# A minibinder against an alkylhydroperoxidase family enzyme

## The starting interface

The starting design is an 80-residue minibinder that rests mainly through helices 1 and 4 on its target, an Actinomycetes alkylhydroperoxidase family enzyme with a CxxC motif.

Target: MTLAPLEPPYAPEVARFLEKWMPPVKAGRVGVQGWRMPPGFDAPPLALFRLLAVHEDLCDRVRPMASGLLNHGLLPAADRELLIARVTARLDAEYEWGIHAVVQAPAAGLSPAALRATVHGWPDDFADPVQSLLVQAADELLDSGRLPAAVVDELAAVRSPAQIIEIVLLCGWYRTLATLIRSAELAPETWAARFPA

Starting design: MGLENYFEAAAKSAKWLKENDPELYEEFKKEMKEKGIDVEEIVKELENGDYDEDKDDQYIEFVKGVFKAILEKLKKFWNQ

A model of the two together, with the target as the first chain:
Amino acid sequence: MTLAPLEPPYAPEVARFLEKWMPPVKAGRVGVQGWRMPPGFDAPPLALFRLLAVHEDLCDRVRPMASGLLNHGLLPAADRELLIARVTARLDAEYEWGIHAVVQAPAAGLSPAALRATVHGWPDDFADPVQSLLVQAADELLDSGRLPAAVVDELAAVRSPAQIIEIVLLCGWYRTLATLIRSAELAPETWAARFPA
Amino acid sequence: MGLENYFEAAAKSAKWLKENDPELYEEFKKEMKEKGIDVEEIVKELENGDYDEDKDDQYIEFVKGVFKAILEKLKKFWNQ
């Protein structure tokens, strides 16, 4: 049996799970009438969420953390999206990278040049020294599983201890998602970006 | 990750596009206007949370249009 996203029709608990993870347009109309999404989004809810719904009870318990990291964190949005883009690029999770490149990264003010550099660049290719440091931090977490003391000291000069903890949690969560995405071989959403050449 | 309000993200992205590629933004506004959608009005409504359930199709068309324009901007930049 392959590791695969659920498909409709959904059991009621699965449908409720999907509505929480991907809320419809404001109240009632879209959620009541099913999963109406923007064009290129006419497919069922995101494949990733339909995959998480296979273990809906446990994954719903993770939702507050996922929502917190994306919507309620202390990191500036540009930092958050840079870190997500770097982690997903390094782990070859084009599915997730491509969604964030379109939906979240521009809204957070992340430039197209910075997005490309998360795929092909090194920390020194980021002209903004804070961006360079954040990319270095993501790379260290992926390569060795820790932030070296020198990197922690550099981060502490520009970010609070809570923000540094958030960096670690954010990178860990998106590493987990990237691993799941790759293990399930999720096809990119048709409207999402692909890695640039 | 999809827990974020896509309408809020689309509104911010439209403003980003206006600042970073005014020519593409004007083309996007023109395309929306041909569909009866006033981009600047929709952005205000989405930012303020003043959703009108009778406009669901307009909000959806707006989100489609802005993300398509964002993807177009990215592809052009990366190919140059």

Binder helix 4 runs from target P38, past V102, to W97 and R116. Helix 1 lies against target V103, A107 and P112. All structures and binding effects here are computed predictions, not laboratory measurements. Each variant adds swaps to the parent, the best design so far, and they carry forward only if it becomes the new parent.

## Around the start of helix 4

Problem: What does E53→L do in the binder loop preceding helix 4?

Solution: Predicted binding is about the same. Glutamate only grazes target R29, and leucine only grazes target A27, so neither charge nor hydrophobicity seems to matter here.

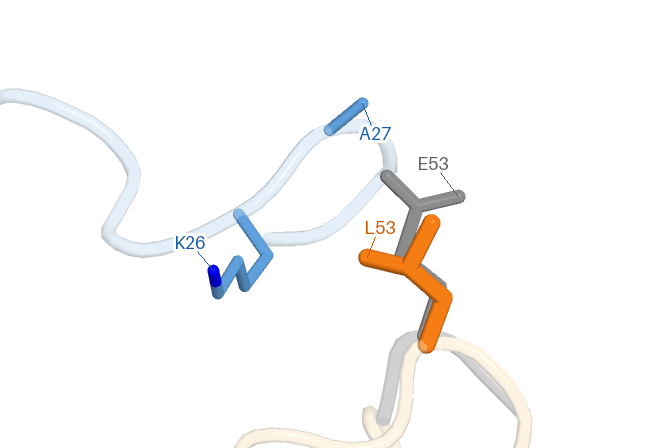
E53→L near target K26 and A27, with the old side chain gray, the new one orange and target residues blue. In every panel, a dashed line is a polar contact in that particular model; the text follows the consensus of the predictions, so the two can differ.

Problem: How does Y6→L/D57→K, in helices 1 and 4, fare?

Solution: The predicted effect is neutral. Tyrosine rests on target M22 and V103, whereas the smaller leucine merely brushes F41 and V103. Reversing the charge at binder position 57 removes a salt bridge to target R36, which appears dispensable.

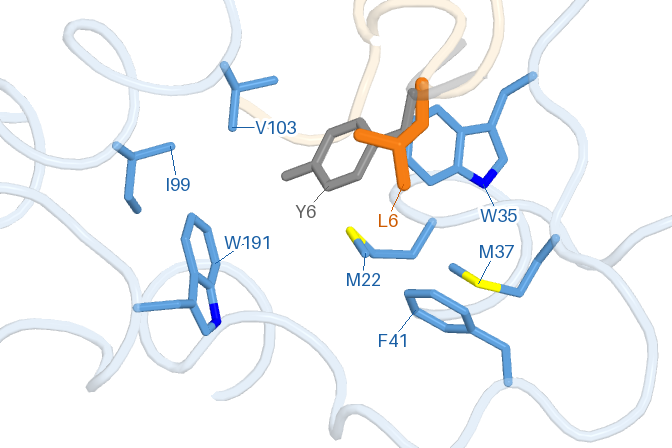
Y6→L beside target M22, F41 and V103.

## The C-terminal end of helix 4

Problem: What follows from W78→F at the end of helix 4?

Solution: This variant is predicted to bind more tightly and becomes the parent. Phenylalanine keeps target W97, R116 and P196, giving up L115 and a hydrogen bond to the P112 backbone. Binder W16 gains contact with target G109 and a hydrogen bond to the L110 backbone. The smaller ring may let both helices settle better.

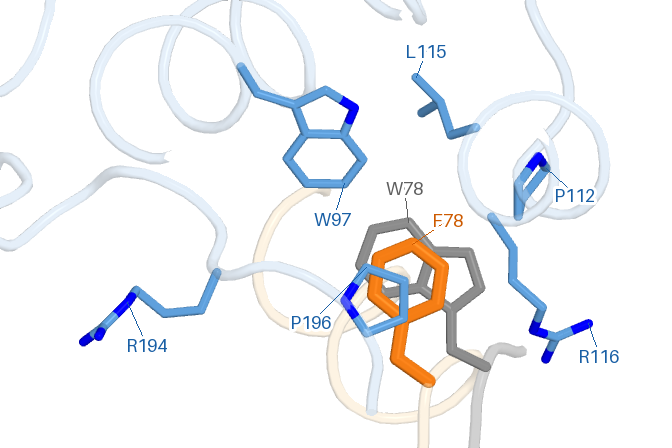
W78→F among target W97, L115, R116 and P196.

Problem: How does E53→R/L74→F, in the loop and helix 4, compare with the parent?

Solution: The predicted effect is strongly negative. Arginine meets target V30, while phenylalanine adds target P106 and L115 to leucine's A101 and P112. However, binder I70 and L71 both lose target V102. The bulky ring may lift the helix, though neither swap is tested alone.

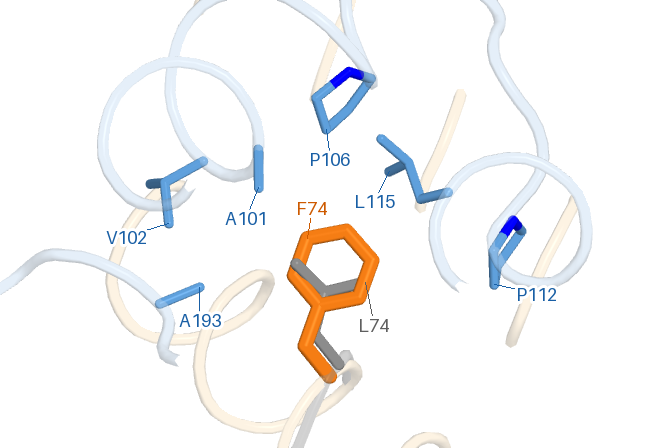
L74→F near target A101, V102, P106 and L115.

Problem: What happens with F77→L/F78→A, neighbours in helix 4?

Solution: Binding is predicted to weaken. Leucine keeps target P112 and R116 but loses A113. Alanine keeps target P196 and gains a backbone hydrogen bond with A197, but no longer reaches W97 or R116. Reduced aromatic packing is a plausible cause, with each swap's share unknown.

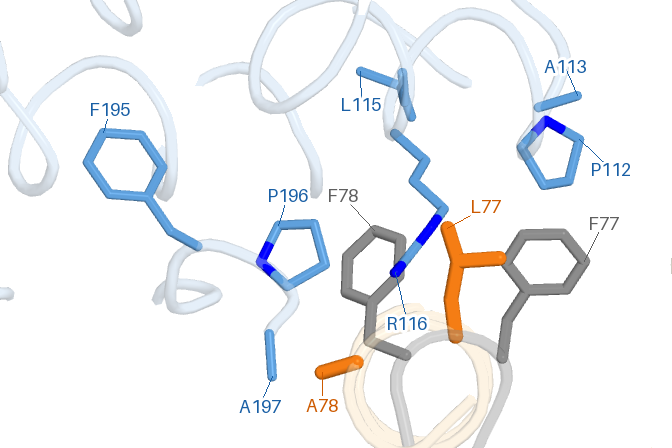
F77→L/F78→A beside target P112, R116, P196 and A197.

Problem: What comes of L3→K/F77→P, near opposite ends of the binder?

Solution: The pair is predicted to bind more weakly. Binder L3 has no stable partner in the parent, and lysine only skims target Q33 and N71. Proline, which tends to disrupt helices, gives up target P112, A113 and R116. The binder shifts and its F78 leaves target W97 and P196, suggesting a disturbed helix end, although either swap could contribute.

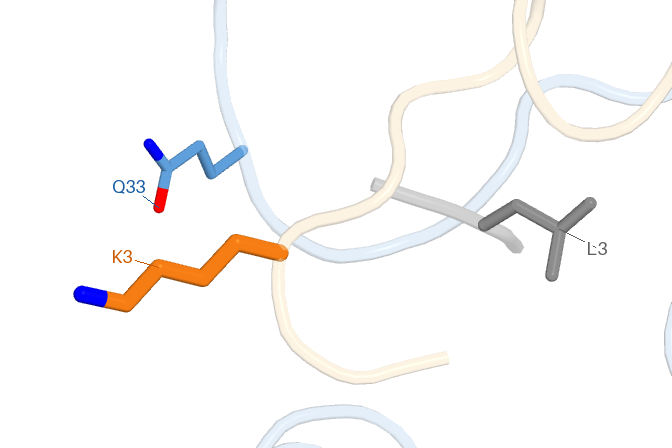
L3→K near target Q33, with the old binder overlaid on the new pose.

Problem: Does adding a hydroxyl through F77→Y matter?

Solution: Predicted binding hardly changes. Tyrosine loses target R116 but still covers P112 and A113, so either aromatic ring seems to suit this small nonpolar patch.

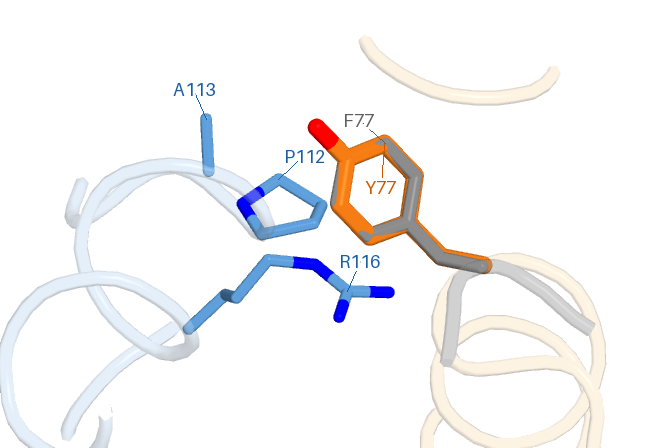
F77→Y beside target P112, A113 and R116.

Problem: What does F78→L do at the helix tip?

Solution: It is predicted to bind much more weakly. Leucine still touches target W97, R116 and P196, so its own contacts do not explain the drop. Elsewhere, binder I60, L71 and L74 lose target F41, W191 and P112, respectively. A flat ring may seat the helix better than a branched chain.

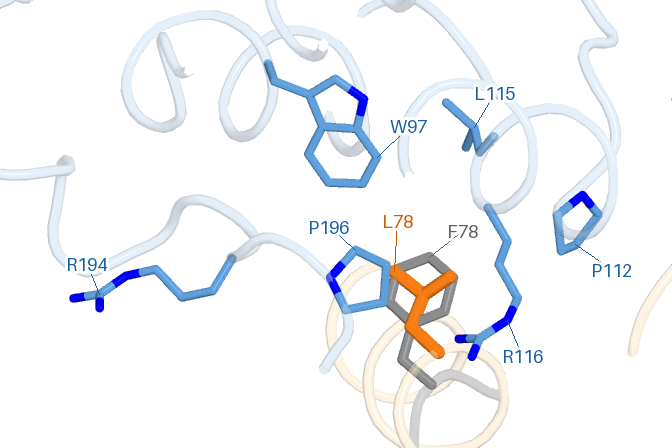
F78→L among target W97, R116 and P196.

## The N-terminus and helix 1

Problem: How does M1→K at the binder's N-terminus fare?

Solution: The predicted effect is neutral. Methionine lies against target L48, F49 and L177, with backbone hydrogen bonds to E96, H100 and Q104. Lysine holds none of these, and the pose shifts. The contacts do not explain why this costs so little.

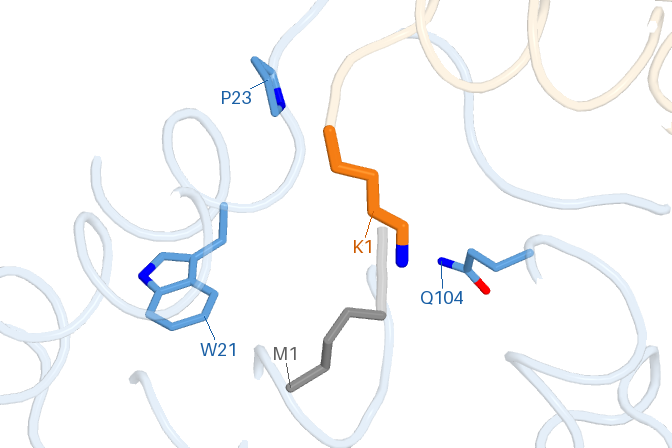
M1→K near target W21, P23 and Q104, with the old binder overlaid on the new pose.

Problem: What about M1→H/Y6→F, in the terminus and helix 1?

Solution: Predicted binding stays level. Histidine also loses methionine's contacts as the binder repositions. The ring at binder position 6 moves from target P38, P39 and V103 to M37 and P38, remaining on nonpolar surface.

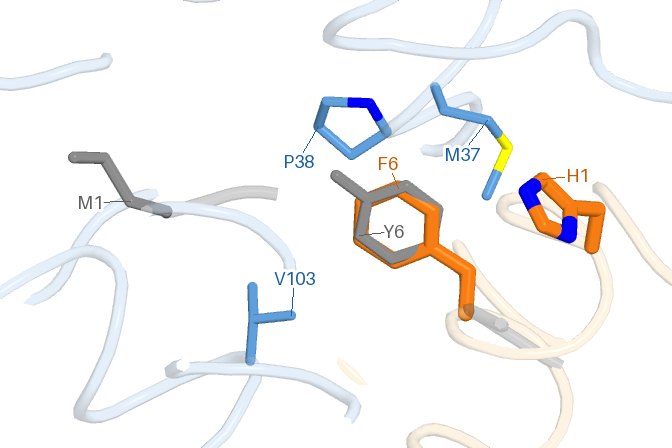
M1→H/Y6→F near target M37, P38 and V103, with the old binder overlaid on the new pose.

Problem: What does N5→D do in the N-terminal loop?

Solution: Little change in binding is predicted. Asparagine has no lasting contact, and aspartate only brushes target N71. In the shifted pose, binder D56 and D57 gain salt bridges to target K26 and R36, while binder I60 and K64 lose target F41, perhaps an even trade.

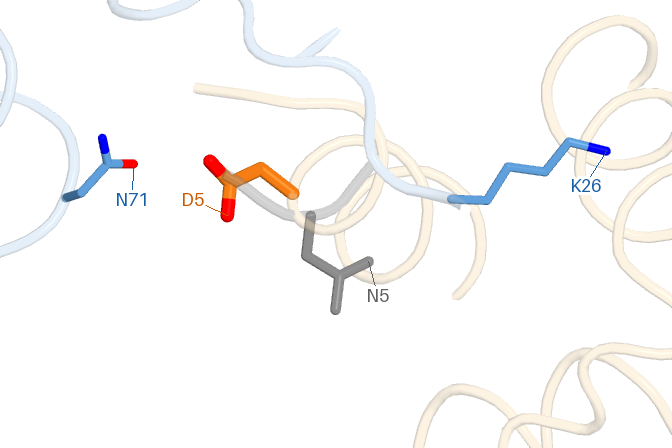
N5→D near target K26 and N71.

Problem: How does S13→I in helix 1 turn out?

Solution: Much weaker binding is predicted. Serine sits lightly by target P106 and A107, and isoleucine just reaches V102 and V103. The pose moves, separating binder Y6 from target V103 and binder W16 from target G109 and L110. A larger side chain probably prevents helix 1 from lying close.

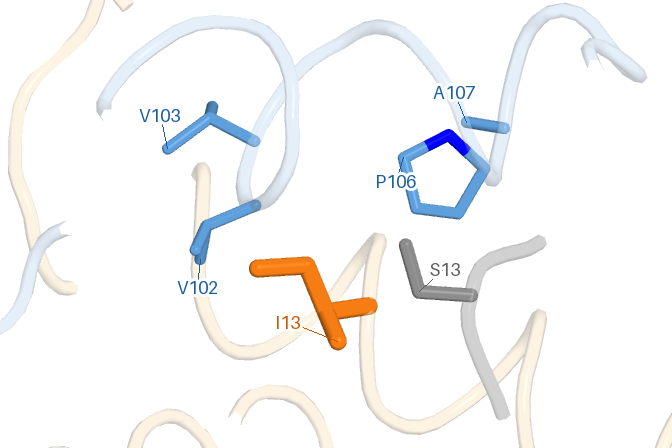
S13→I beside target V102, V103, P106 and A107.

Problem: What results from K12→N/F78→S, in helices 1 and 4?

Solution: The predicted effect is negative. Asparagine keeps lysine's contact with target A107, but the small, polar serine loses target W97 and R116, retaining only P196. Binder Q80 also loses its hydrogen bonds to the target backbone at R194 and F195. This suggests the missing ring matters, without isolating it.

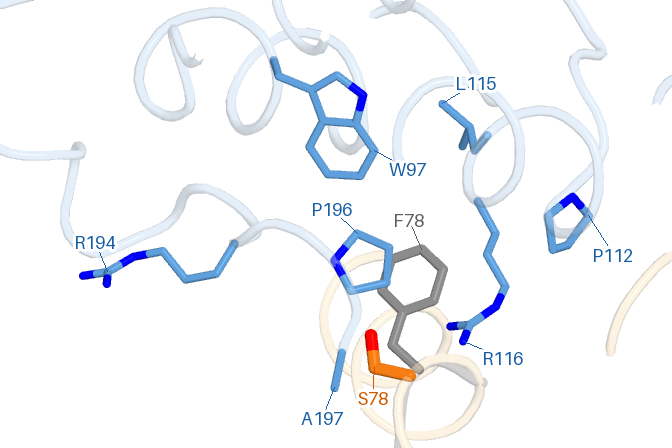
F78→S near target W97, R116 and P196.

Problem: How does N5→D/S13→K, in the loop and helix 1, compare?

Solution: This variant is predicted to bind more weakly. Binder position 5 still lacks a partner. Lysine touches target V103 and A107 and hydrogen-bonds to the V103 backbone, yet the binder shifts: its Y6 and F67 lose target V103, and its I70 loses target V102. Since N5→D alone is neutral, bulk at position 13 is the likelier cause.

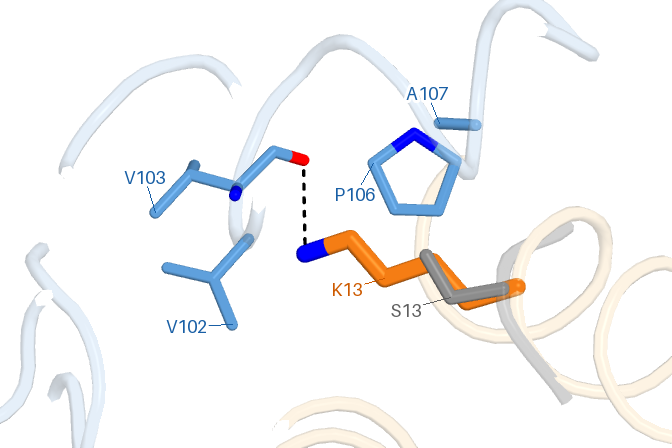
S13→K beside target V102, V103 and A107.

## Helix 4 and the N-terminal loop

Problem: What does I60→M do early in helix 4?

Solution: Predicted binding is essentially unchanged. Isoleucine's contact with target F41 gives way to methionine's with R36, suggesting that this position has more than one acceptable partner.

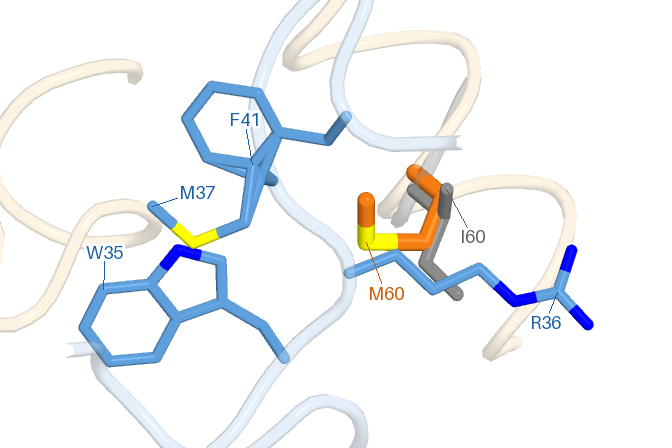
I60→M near target R36 and F41.

Problem: What follows from G2→M/K73→F, in the N-terminal loop and helix 4?

Solution: The predicted effect is positive, and this variant becomes the parent. Glycine scarcely reaches target L46, F49 and Q104, whereas methionine nestles among W21, F49, R63, A66 and S67, its backbone hydrogen-bonding to N71. Phenylalanine rests on target P112, which lysine only grazes. Both swaps plausibly bury more nonpolar surface, so neither takes sole credit.

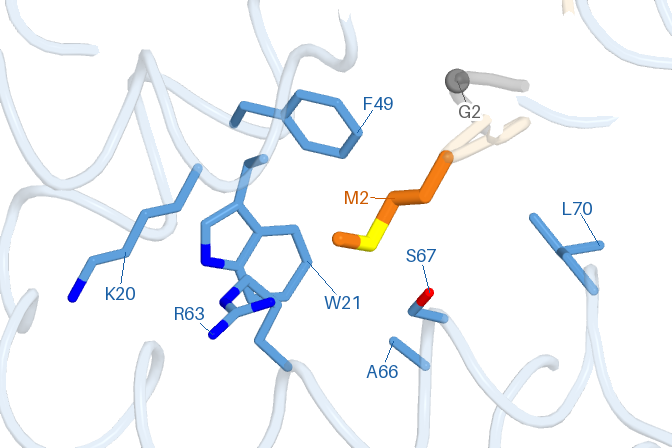
G2→M among target W21, F49, R63, A66 and S67.

Problem: How does a charge in helix 4, through I60→D, fare?

Solution: The predicted effect is neutral. Isoleucine touches target V25 in this parent, while aspartate forms a salt bridge with target R36. The ion pair may offset the lost packing.

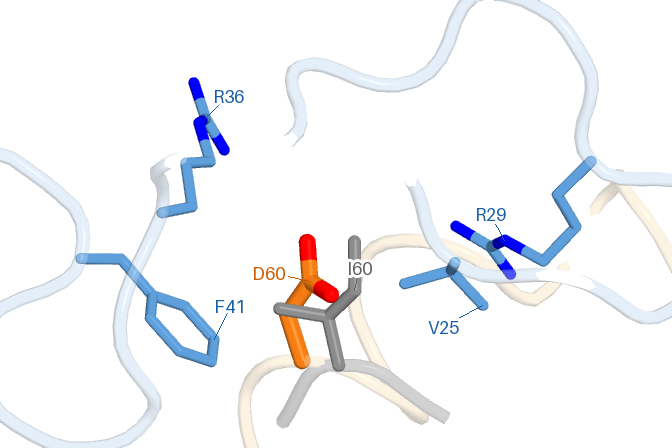
I60→D near target V25 and R36.

Problem: What happens with E4→R/F77→A, in the N-terminal loop and helix 4?

Solution: The variant is predicted to bind more weakly. Arginine keeps target N71, loses H72 and gains hydrogen bonds with Q33 and S67, but approaches the positively charged R63. Alanine loses the ring's contacts with target P112 and A113. Repulsion, lost packing or both could be responsible.

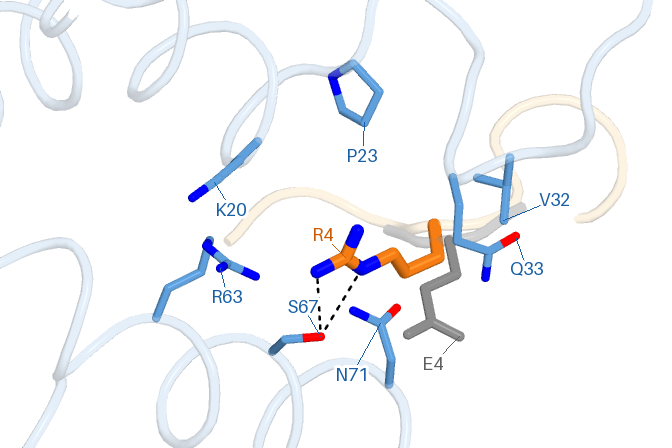
E4→R near target Q33, R63, S67 and N71.

## The whole interface

The best design carries G2→M/K73→F/W78→F and is predicted to bind much more tightly than the start, with a confidently modelled interface.

Final design: MMLENYFEAAAKSAKWLKENDPELYEEFKKEMKEKGIDVEEIVKELENGDYDEDKDDQYIEFVKGVFKAILEFLKKFFNQ

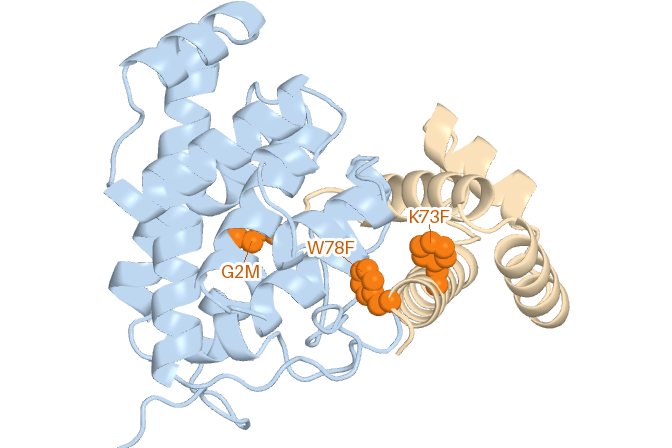
The final complex, with the target pale blue, the binder pale orange and the side chains changed by G2→M/K73→F/W78→F as orange spheres.

The predictions favor a hydrophobic face on helix 4, with binder F67, I70 and L71 gathered around target V102. Binder position 78 does best as phenylalanine, against target W97, R116 and P196, while position 77 accepts phenylalanine or tyrosine over target P112 and A113. Binder M2, by target W21 and F49, and binder F73, on target P112, are favored as a pair. In helix 1, a small residue at position 13 appears to keep binder Y6 and W16 seated.

The predictions argue against bulk at binder position 13 and against removing the ring at 78. Less certainly, because the swaps come in pairs, they disfavor losing the ring at 77, enlarging L74 or placing arginine at 4. Binder positions 1, 5, 53 and 60 tolerate the single swaps tried, and a close nonpolar fit appears to count for more than added salt bridges.